# Reviewing nanobody changes against a MORN repeat protein

The target was a MORN repeat protein from Pseudomonadota, possibly a single domain of a larger chain.

Target sequence: MKQNGIITNSETTTYYKNGKIHREDGPAIEWINGNKHWLLSDRLHRTDGPAIDLVETELGTVKKWSINGKYHREDGPAVEFGNGYKEWWIDGEQITEEEFNQIQESKQA

The binder was a 125-residue nanobody, numbered sequentially along its chain.

Starting sequence: DVQLVESGGGLVQPGGSLRLSCAASGRPFRFHSMGWFRQAPGKAREFVVAISWDGKTRDAVSLEGRFTISRDNAKNTVYLQINSLRPEDTAVYYCASGVEYFIDLGGTLFHVDYWGQGTLVTVSS

Co-folded model of the target and the binder:
């Protein structure tokens, strides 16, 4: 059975469309502890911020940017931990910071 | 580059046990959740177990607790202990790094950063 709507339990509120986790105007999964995940049709997706946003872990905050299920961010690291650890990803491919910077420089040419 | 190299597969008898290992490299190991998936011939890849960066574990309920994951952050290695092996456990077992999972109406949805090449486990029938 496909389901639309909102399902809330003791830990989460989850938004559904056609049986898939989906929300266009906010996080599709909201955890009671403040963690948030943005998804469209079961794929991690957000254009104006991180699609995975974890507020408190043993490693600090955790933020991951994703477009259509692939890690991606053009204005900074696509993975950021509150302890300073970072990763750079373009269209689902992890690259070095230097490679990222070179790509950004080539766009200005 | 990130690499995940599984080992420990082979031919085993029903009721036996195996321990699979996955050596990870190419990014800091302890920042990432790890998991094991499997794919039987002619079937979709399915979730077996995962372990978060803080050591919390989750297993597929249908596997009745026969599969135990552990991690050794000093050795950048994750392990899968398989007990009470059955012929239906025959599959290629894949190590996964960066496992994010979400519970939906049809089960558990997964996003995986990196996959290993797999190691074959064959349980004689």
């Amino acid at each position: 059975m496909k389901q639309n709507g909102i399902i809330t339990n003791s830990e989460t509120t989850t938004y559904y469309k056609n049986g898939k986790i989906h929300r266009e105007d906010g996080p599709a999964i909201e955890w009671i502890n403040g963690n948030k995940h943005w998804l469209l049709s079961d794929r991690l997706h957000r254009t104006d911020g991180p699609a995975i946003d974890l507020v408190e872990t043993e490693l600090g905050t955790v933020k991951k940017w994703s477009i259509n299920g692939k890690y991606h961010r053009e204005d900074g690291p696509a993975v950021e931990f509150g302890n300073g650890y970072k990763e750079w990803w373009i269209d689902g491919e992890q690259i070095t910071e230097e490679e990222f910077n070179q790509i950004q420089e080539s766009k200005q040419a | 580059d990130v690499q995940l190299v599984e080992s420990g597969g082979g031919l085993v008898q029903p009721g036996g046990s195996l321990r699979l290992s996955c050596a990870a490299s190419g990014r800091p190991f302890r920042f990432h959740s790890m998991g094991w998936f499997r794919q039987a011939p002619g079937k979709a890849r399915e979730f077996v177990v995962a372990i978060s960066w803080d050591g919390k574990t989750r297993d597929a309920v249908s596997l009745e607790g026969r599969f135990t994951i552990s991690r050794d952050n000093a050795k950048n290695t994750v392990y899968l202990q398989i007990n009470s092996l059955r012929p239906e456990d025959t599959a290629v077992y894949y190590c996964a790094s960066g496992v994010e999972y979400f519970i939906d109406l049809g089960g558990t949805l997964f996003h995986v950063d990196y996959w290993g090449q797999g190691t074959l486990v064959t349980v004689s029938s």

The site spanned strands and loops of the target. In the starting design, CDR1 lay against target F81, Y85 and E87, CDR2 met T57 to L59, and CDR3 reached from Q3 to Q94. All structures and shifts in binding described here were computed, not measured. Each mutant was built from and compared with the current lead, initially the starting design.

## Y to H at position 114

Binder Y114, in CDR3, rested on target W89 and hydrogen-bonded to Q94. With histidine, predicted binding was greatly reduced, and the model could not place the nanobody reliably. The smaller ring may have been unable to reach both partners.

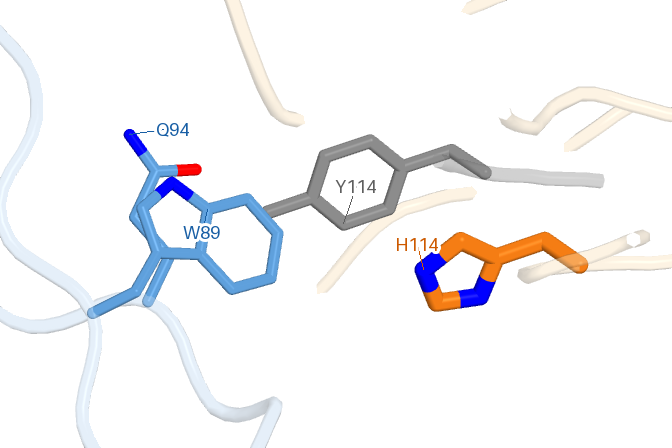
Y to H at position 114 is shown near target W89 and Q94, with the old side chain gray, the new one orange and target residues blue. Each close-up shows one of several predicted models, with close polar atoms joined by dashes; the text counts only contacts that most of the models share.

## W to K at position 53

In CDR2, binder W53 lay against target T57 and L59. The lysine mutant scored far below the current lead, with no dependable pose. A flexible, charged chain was probably a poor substitute for a ring beside leucine.

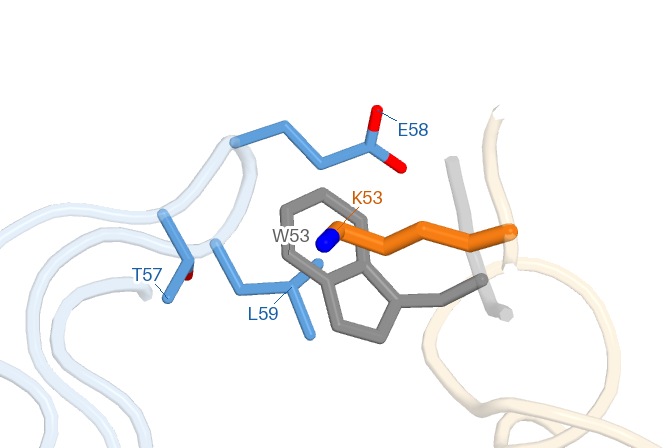
W to K at position 53 appears with target T57, E58 and L59.

## D to I at position 113

Binder D113, in CDR3, touched target Y71 and hydrogen-bonded to it. Computed binding went down sharply with isoleucine, and the docking became uncertain. Its branched side chain, unable to hydrogen-bond, may have fitted this spot badly.

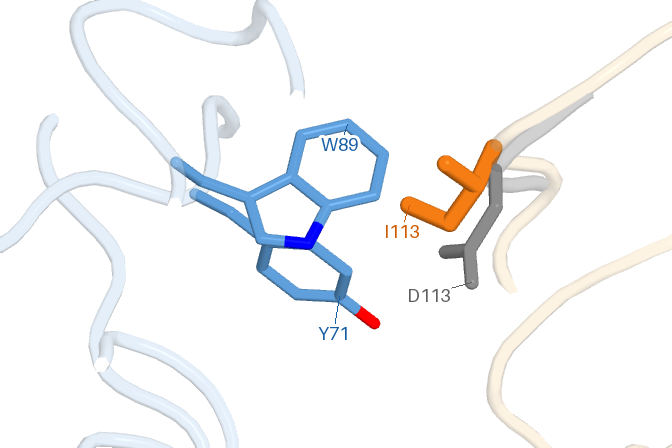
D to I at position 113 is overlaid on the earlier pose, beside target Y71 and W89.

## P to T at position 28

Binder P28, in CDR1, sat against target Y85. By the model, the threonine mutant was much less likely to bind, and its position was unresolved. Proline may have both stiffened the loop and offered a nonpolar face to the tyrosine.

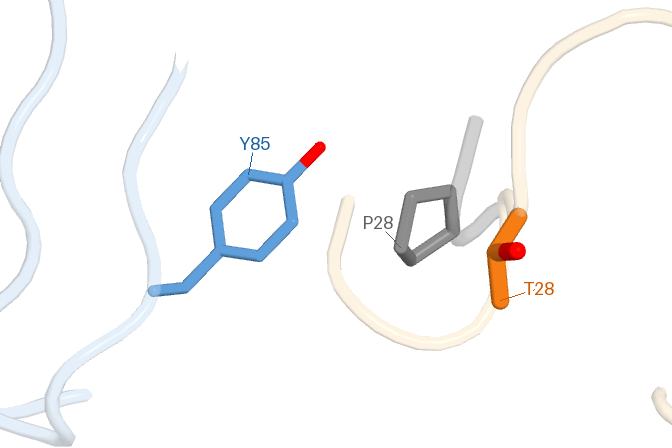
P to T at position 28 is drawn with target Y85.

## R to G at position 27

Binder R27, also in CDR1, formed a salt bridge with target E87. Glycine greatly reduced predicted binding and left no trustworthy pose. Losing the charge pair was a likely cause, though a looser backbone could have contributed.

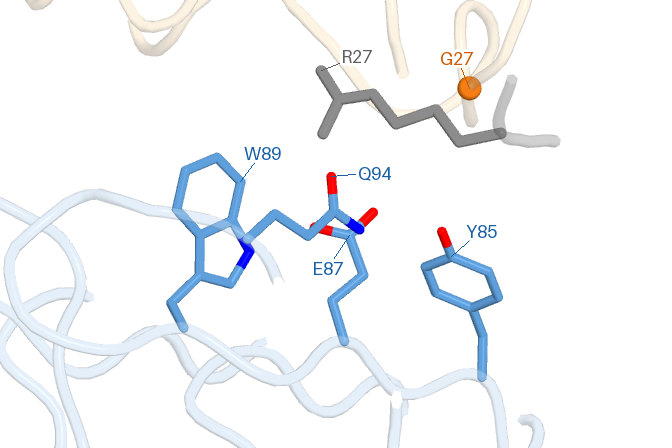
R to G at position 27 is shown with target Y85, E87, W89 and Q94.

## F to Q at position 31, D to Y at position 104 and Y to W at position 114

Binder F31, in CDR1, contacted target L59, F81 and Y85. In CDR3, D104 touched target I21, while Y114 met W89 and Q94. The combined mutant scored far below the current lead and could not be docked with confidence. Removing a ring from the hydrophobic patch at position 31 was one plausible cause, but no change could be singled out.

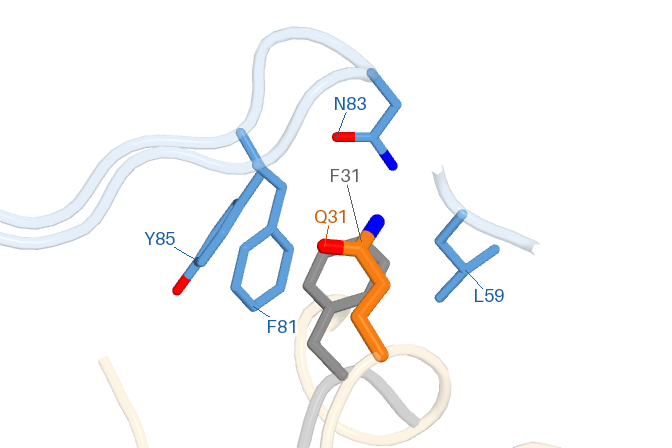
F to Q at position 31 appears among target L59, F81, N83 and Y85.

## F to Y at position 102, D to Y at position 113 and Y to R at position 114

Binder F102, in CDR3, nestled against target I29, H37 and L44, while D113 hydrogen-bonded to target Y71 and Y114 to Q94. Computed binding went down, and no clear pose emerged. A hydroxyl in the largely nonpolar patch, or the loss of the ring beside target W89, might have been responsible, but the effects were inseparable.

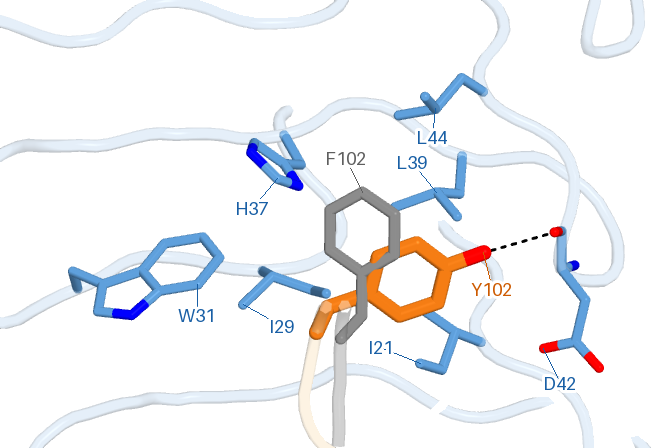
F to Y at position 102 is drawn with target I21, I29, W31, H37, L39, D42 and L44.

## W to D at position 53

This change again replaced the binder tryptophan lying on target T57 and L59. Predicted binding was heavily reduced, and the placement was unreliable. Since both charges had now fared poorly here, lost hydrophobic surface seemed the common cause, perhaps compounded by repulsion from target E58.

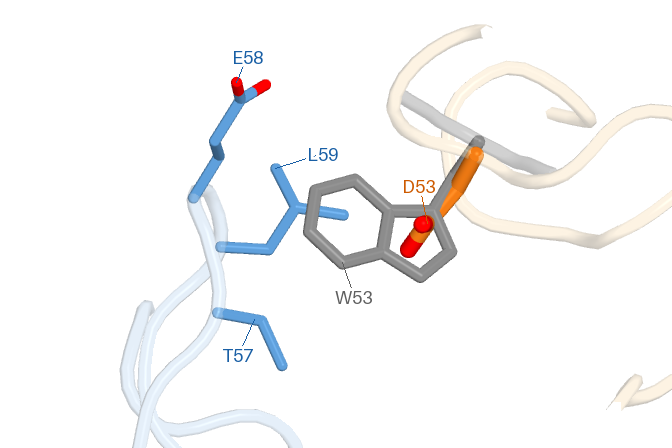
W to D at position 53 is overlaid on the earlier pose, near target T57, E58 and L59.

## F to Y at position 110

Binder F110, in CDR3, had no persistent contact with the target. The tyrosine mutant scored far above the starting design and became the current lead. Y110 had no persistent contact either, so the interface did not explain the gain. An effect on the shape of CDR3 was one possibility.

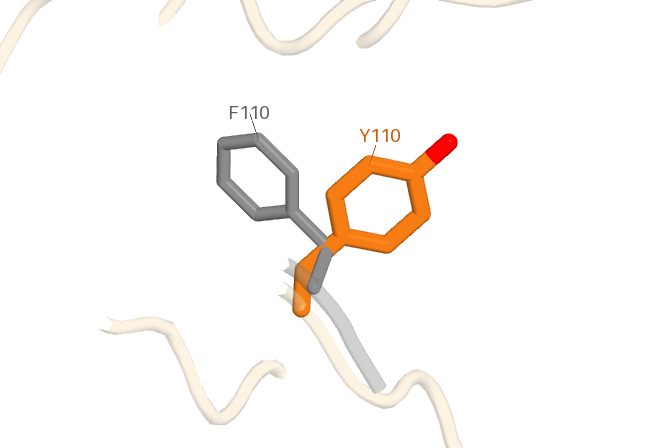
F to Y at position 110 is shown with no target residue near enough to draw.

## F to Y at position 31

Binder F31 lay against target L59, F81 and Y85. Predicted binding was improved, and this mutant became the current lead. Y31 kept those contacts and added a hydrogen bond to target N83, which probably helped by supplying a polar link without sacrificing the ring. Elsewhere, binder F102 moved from target H37 toward T12, I21 and W31, and binder D54 was no longer close to target E58.

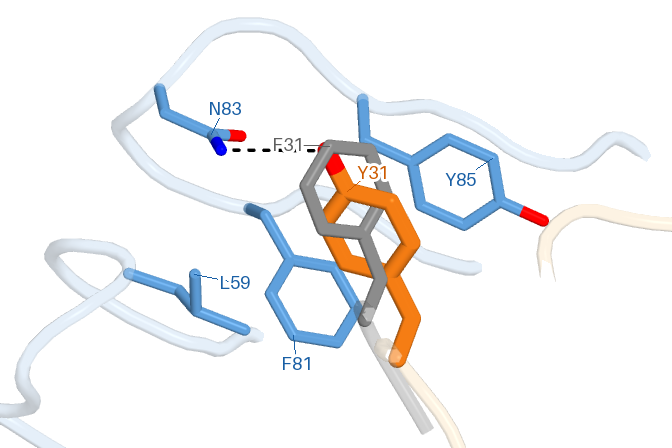
F to Y at position 31 appears with target L59, F81, N83 and Y85.

## Y to A at position 114

Binder Y114 still engaged target W89 and Q94. With alanine, the model rated the nanobody much less likely to bind. A114 made no lasting contact, presumably because a methyl group was too short. A new hydrogen bond from binder H111 to the backbone of target G69 did not compensate.

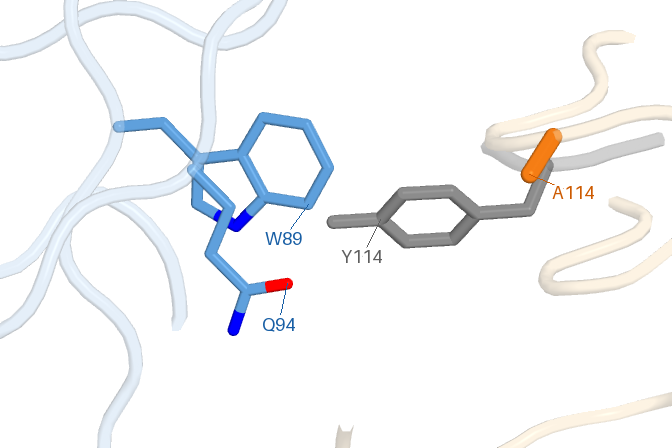
Y to A at position 114 is drawn beside target W89 and Q94.

## W to F at position 53, D to E at position 54 and D to V at position 104

In the current lead, binder W53 touched target T57, E58 and L59, D54 had no stable contact, and D104 hydrogen-bonded to target Y16. Computed binding went up, and all three changes were carried forward.

F53 lay against target T57, L59 and F81. E54 reached target T57 and E58, hydrogen-bonding to the E58 backbone despite the adjacent negative charge, and V104 rested on target I21. Binder F102 returned to target H37, while L105 gained contact with Q3 and I7. Better nonpolar fit and the longer reach of glutamate could each have helped, but their shares were unknown.

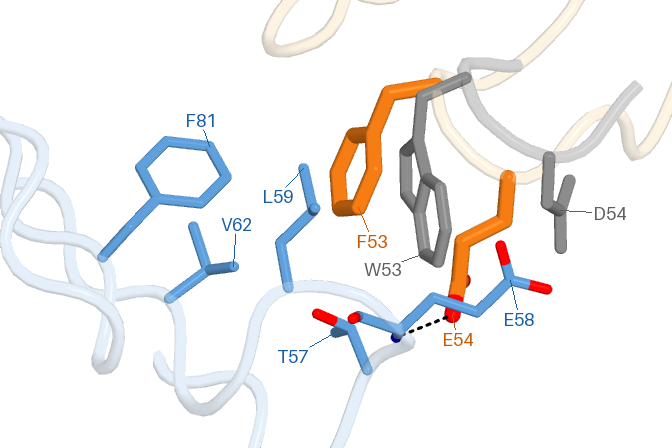
W to F at position 53 and D to E at position 54 are shown with target T57, E58, L59, V62 and F81.

## L to D at position 109

Binder L109, in CDR3, leaned on target D42. The aspartate mutant scored far below the current lead. The pose shifted, leaving D109 only grazing target R43, while binder F102 lost target I29 and H37 and V104 lost I21. Repulsion from D42 probably displaced the loop.

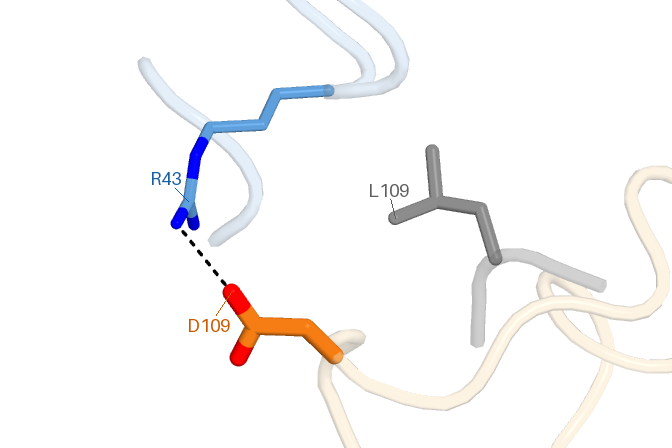
L to D at position 109 appears near target R43, with the old binder overlaid on the new pose.

## L to P at position 109

Proline next replaced the same binder leucine beside target D42. Predicted binding was essentially unchanged, and the current lead stayed. P109 preserved the contact, suggesting that a smaller uncharged residue sufficed. Binder F102 gained target L39 and H111 hydrogen-bonded to the G69 backbone, while L105 lost target Q3.

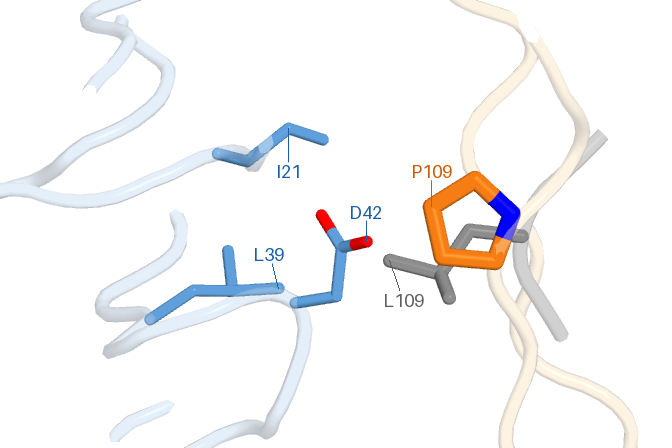
L to P at position 109 is drawn with target I21, L39 and D42.

## Y to L at position 114

This change removed the binder tyrosine that met target W89 and Q94. Computed binding went down steeply. L114 held no consistent contact, so hydrophobic bulk alone apparently could not replace a long ring with a hydrogen-bonding tip.

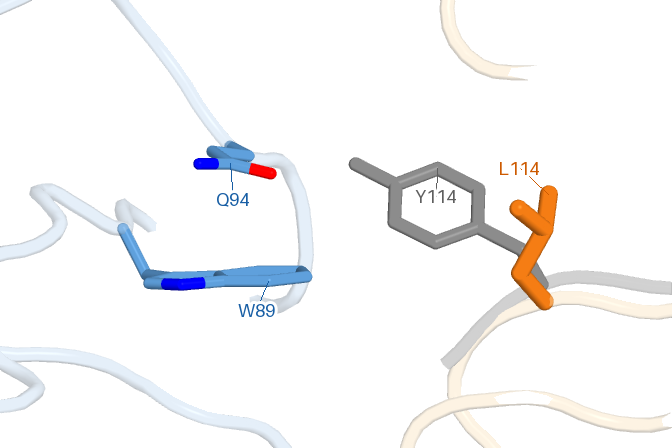
Y to L at position 114 is shown beside target W89 and Q94.

## E to Q at position 54

Binder E54 touched target T57 and E58 and hydrogen-bonded to the E58 backbone, with the two carboxylates close together. The glutamine mutant scored about level with the current lead and was not adopted. Q54 kept the contacts without the charge, implying that the repulsion had cost little.

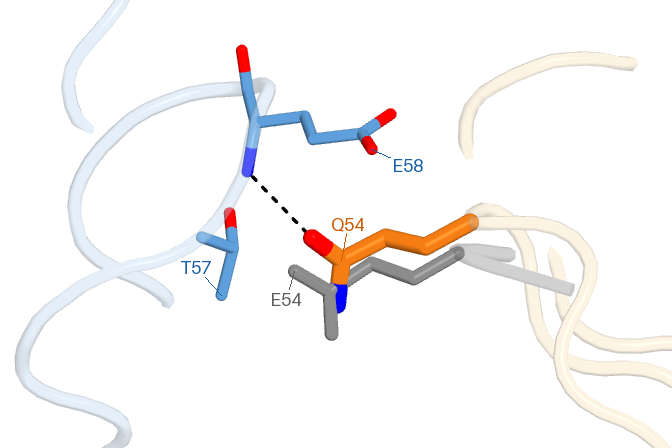
E to Q at position 54 appears with target T57 and E58.

## D to Y at position 113

In the current lead, binder D113 rested on target W89. Tyrosine left predicted binding about the same and was not kept. Y113 touched target Y71 and W89 and hydrogen-bonded to the Y71 backbone. Binder E100 also gained contact with target L44 and Y71, while H111 lost Y71. The added contacts brought no net benefit, but aspartate was evidently replaceable in this background.

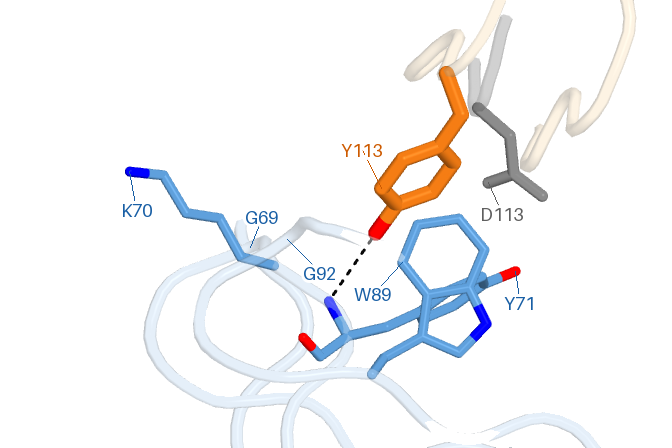
D to Y at position 113 is drawn with target G69, K70, Y71, W89 and G92.

## The final design and what the target favors

The best design combined F to Y at positions 31 and 110, W to F at position 53, D to E at position 54 and D to V at position 104. It scored far above the start, with a confidently predicted interface.

Final sequence: DVQLVESGGGLVQPGGSLRLSCAASGRPFRYHSMGWFRQAPGKAREFVVAISFEGKTRDAVSLEGRFTISRDNAKNTVYLQINSLRPEDTAVYYCASGVEYFIVLGGTLYHVDYWGQGTLVTVSS

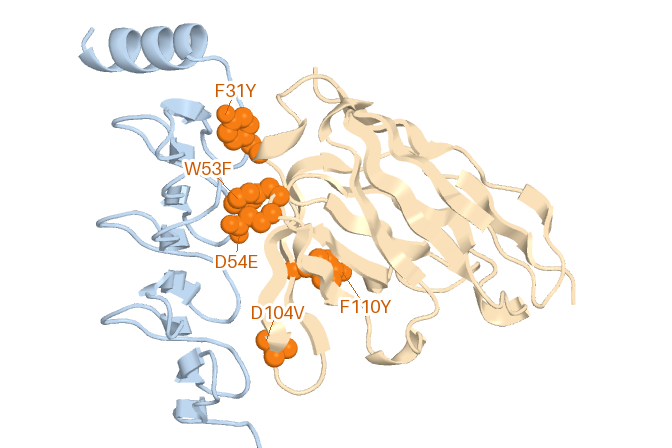
The final complex is shown with the target pale blue, the binder pale orange and side chains that differ from the start as orange spheres.

In CDR1, the predictions favored binder R27 paired with target E87, P28 against Y85, and Y31 covering L59, F81 and Y85 while hydrogen-bonding to N83. In CDR2, they favored an aromatic ring at position 53 beside target L59. Either glutamate or glutamine at position 54 could reach the target E58 backbone.

In CDR3, they favored Y114 against target W89 and Q94, where no replacement tried had matched it, and Y110 despite its lack of direct contact. Position 109 accepted leucine or proline, and position 113 aspartate or tyrosine. Binder F102, V104 and L105 covered largely nonpolar target surface, E100 paired with target K64 and H32 hydrogen-bonded to E87, though none was tested alone.

The predictions argued against glycine at binder position 27, threonine at 28, either charge at 53, aspartate at 109, isoleucine at 113, and histidine, alanine or leucine at 114.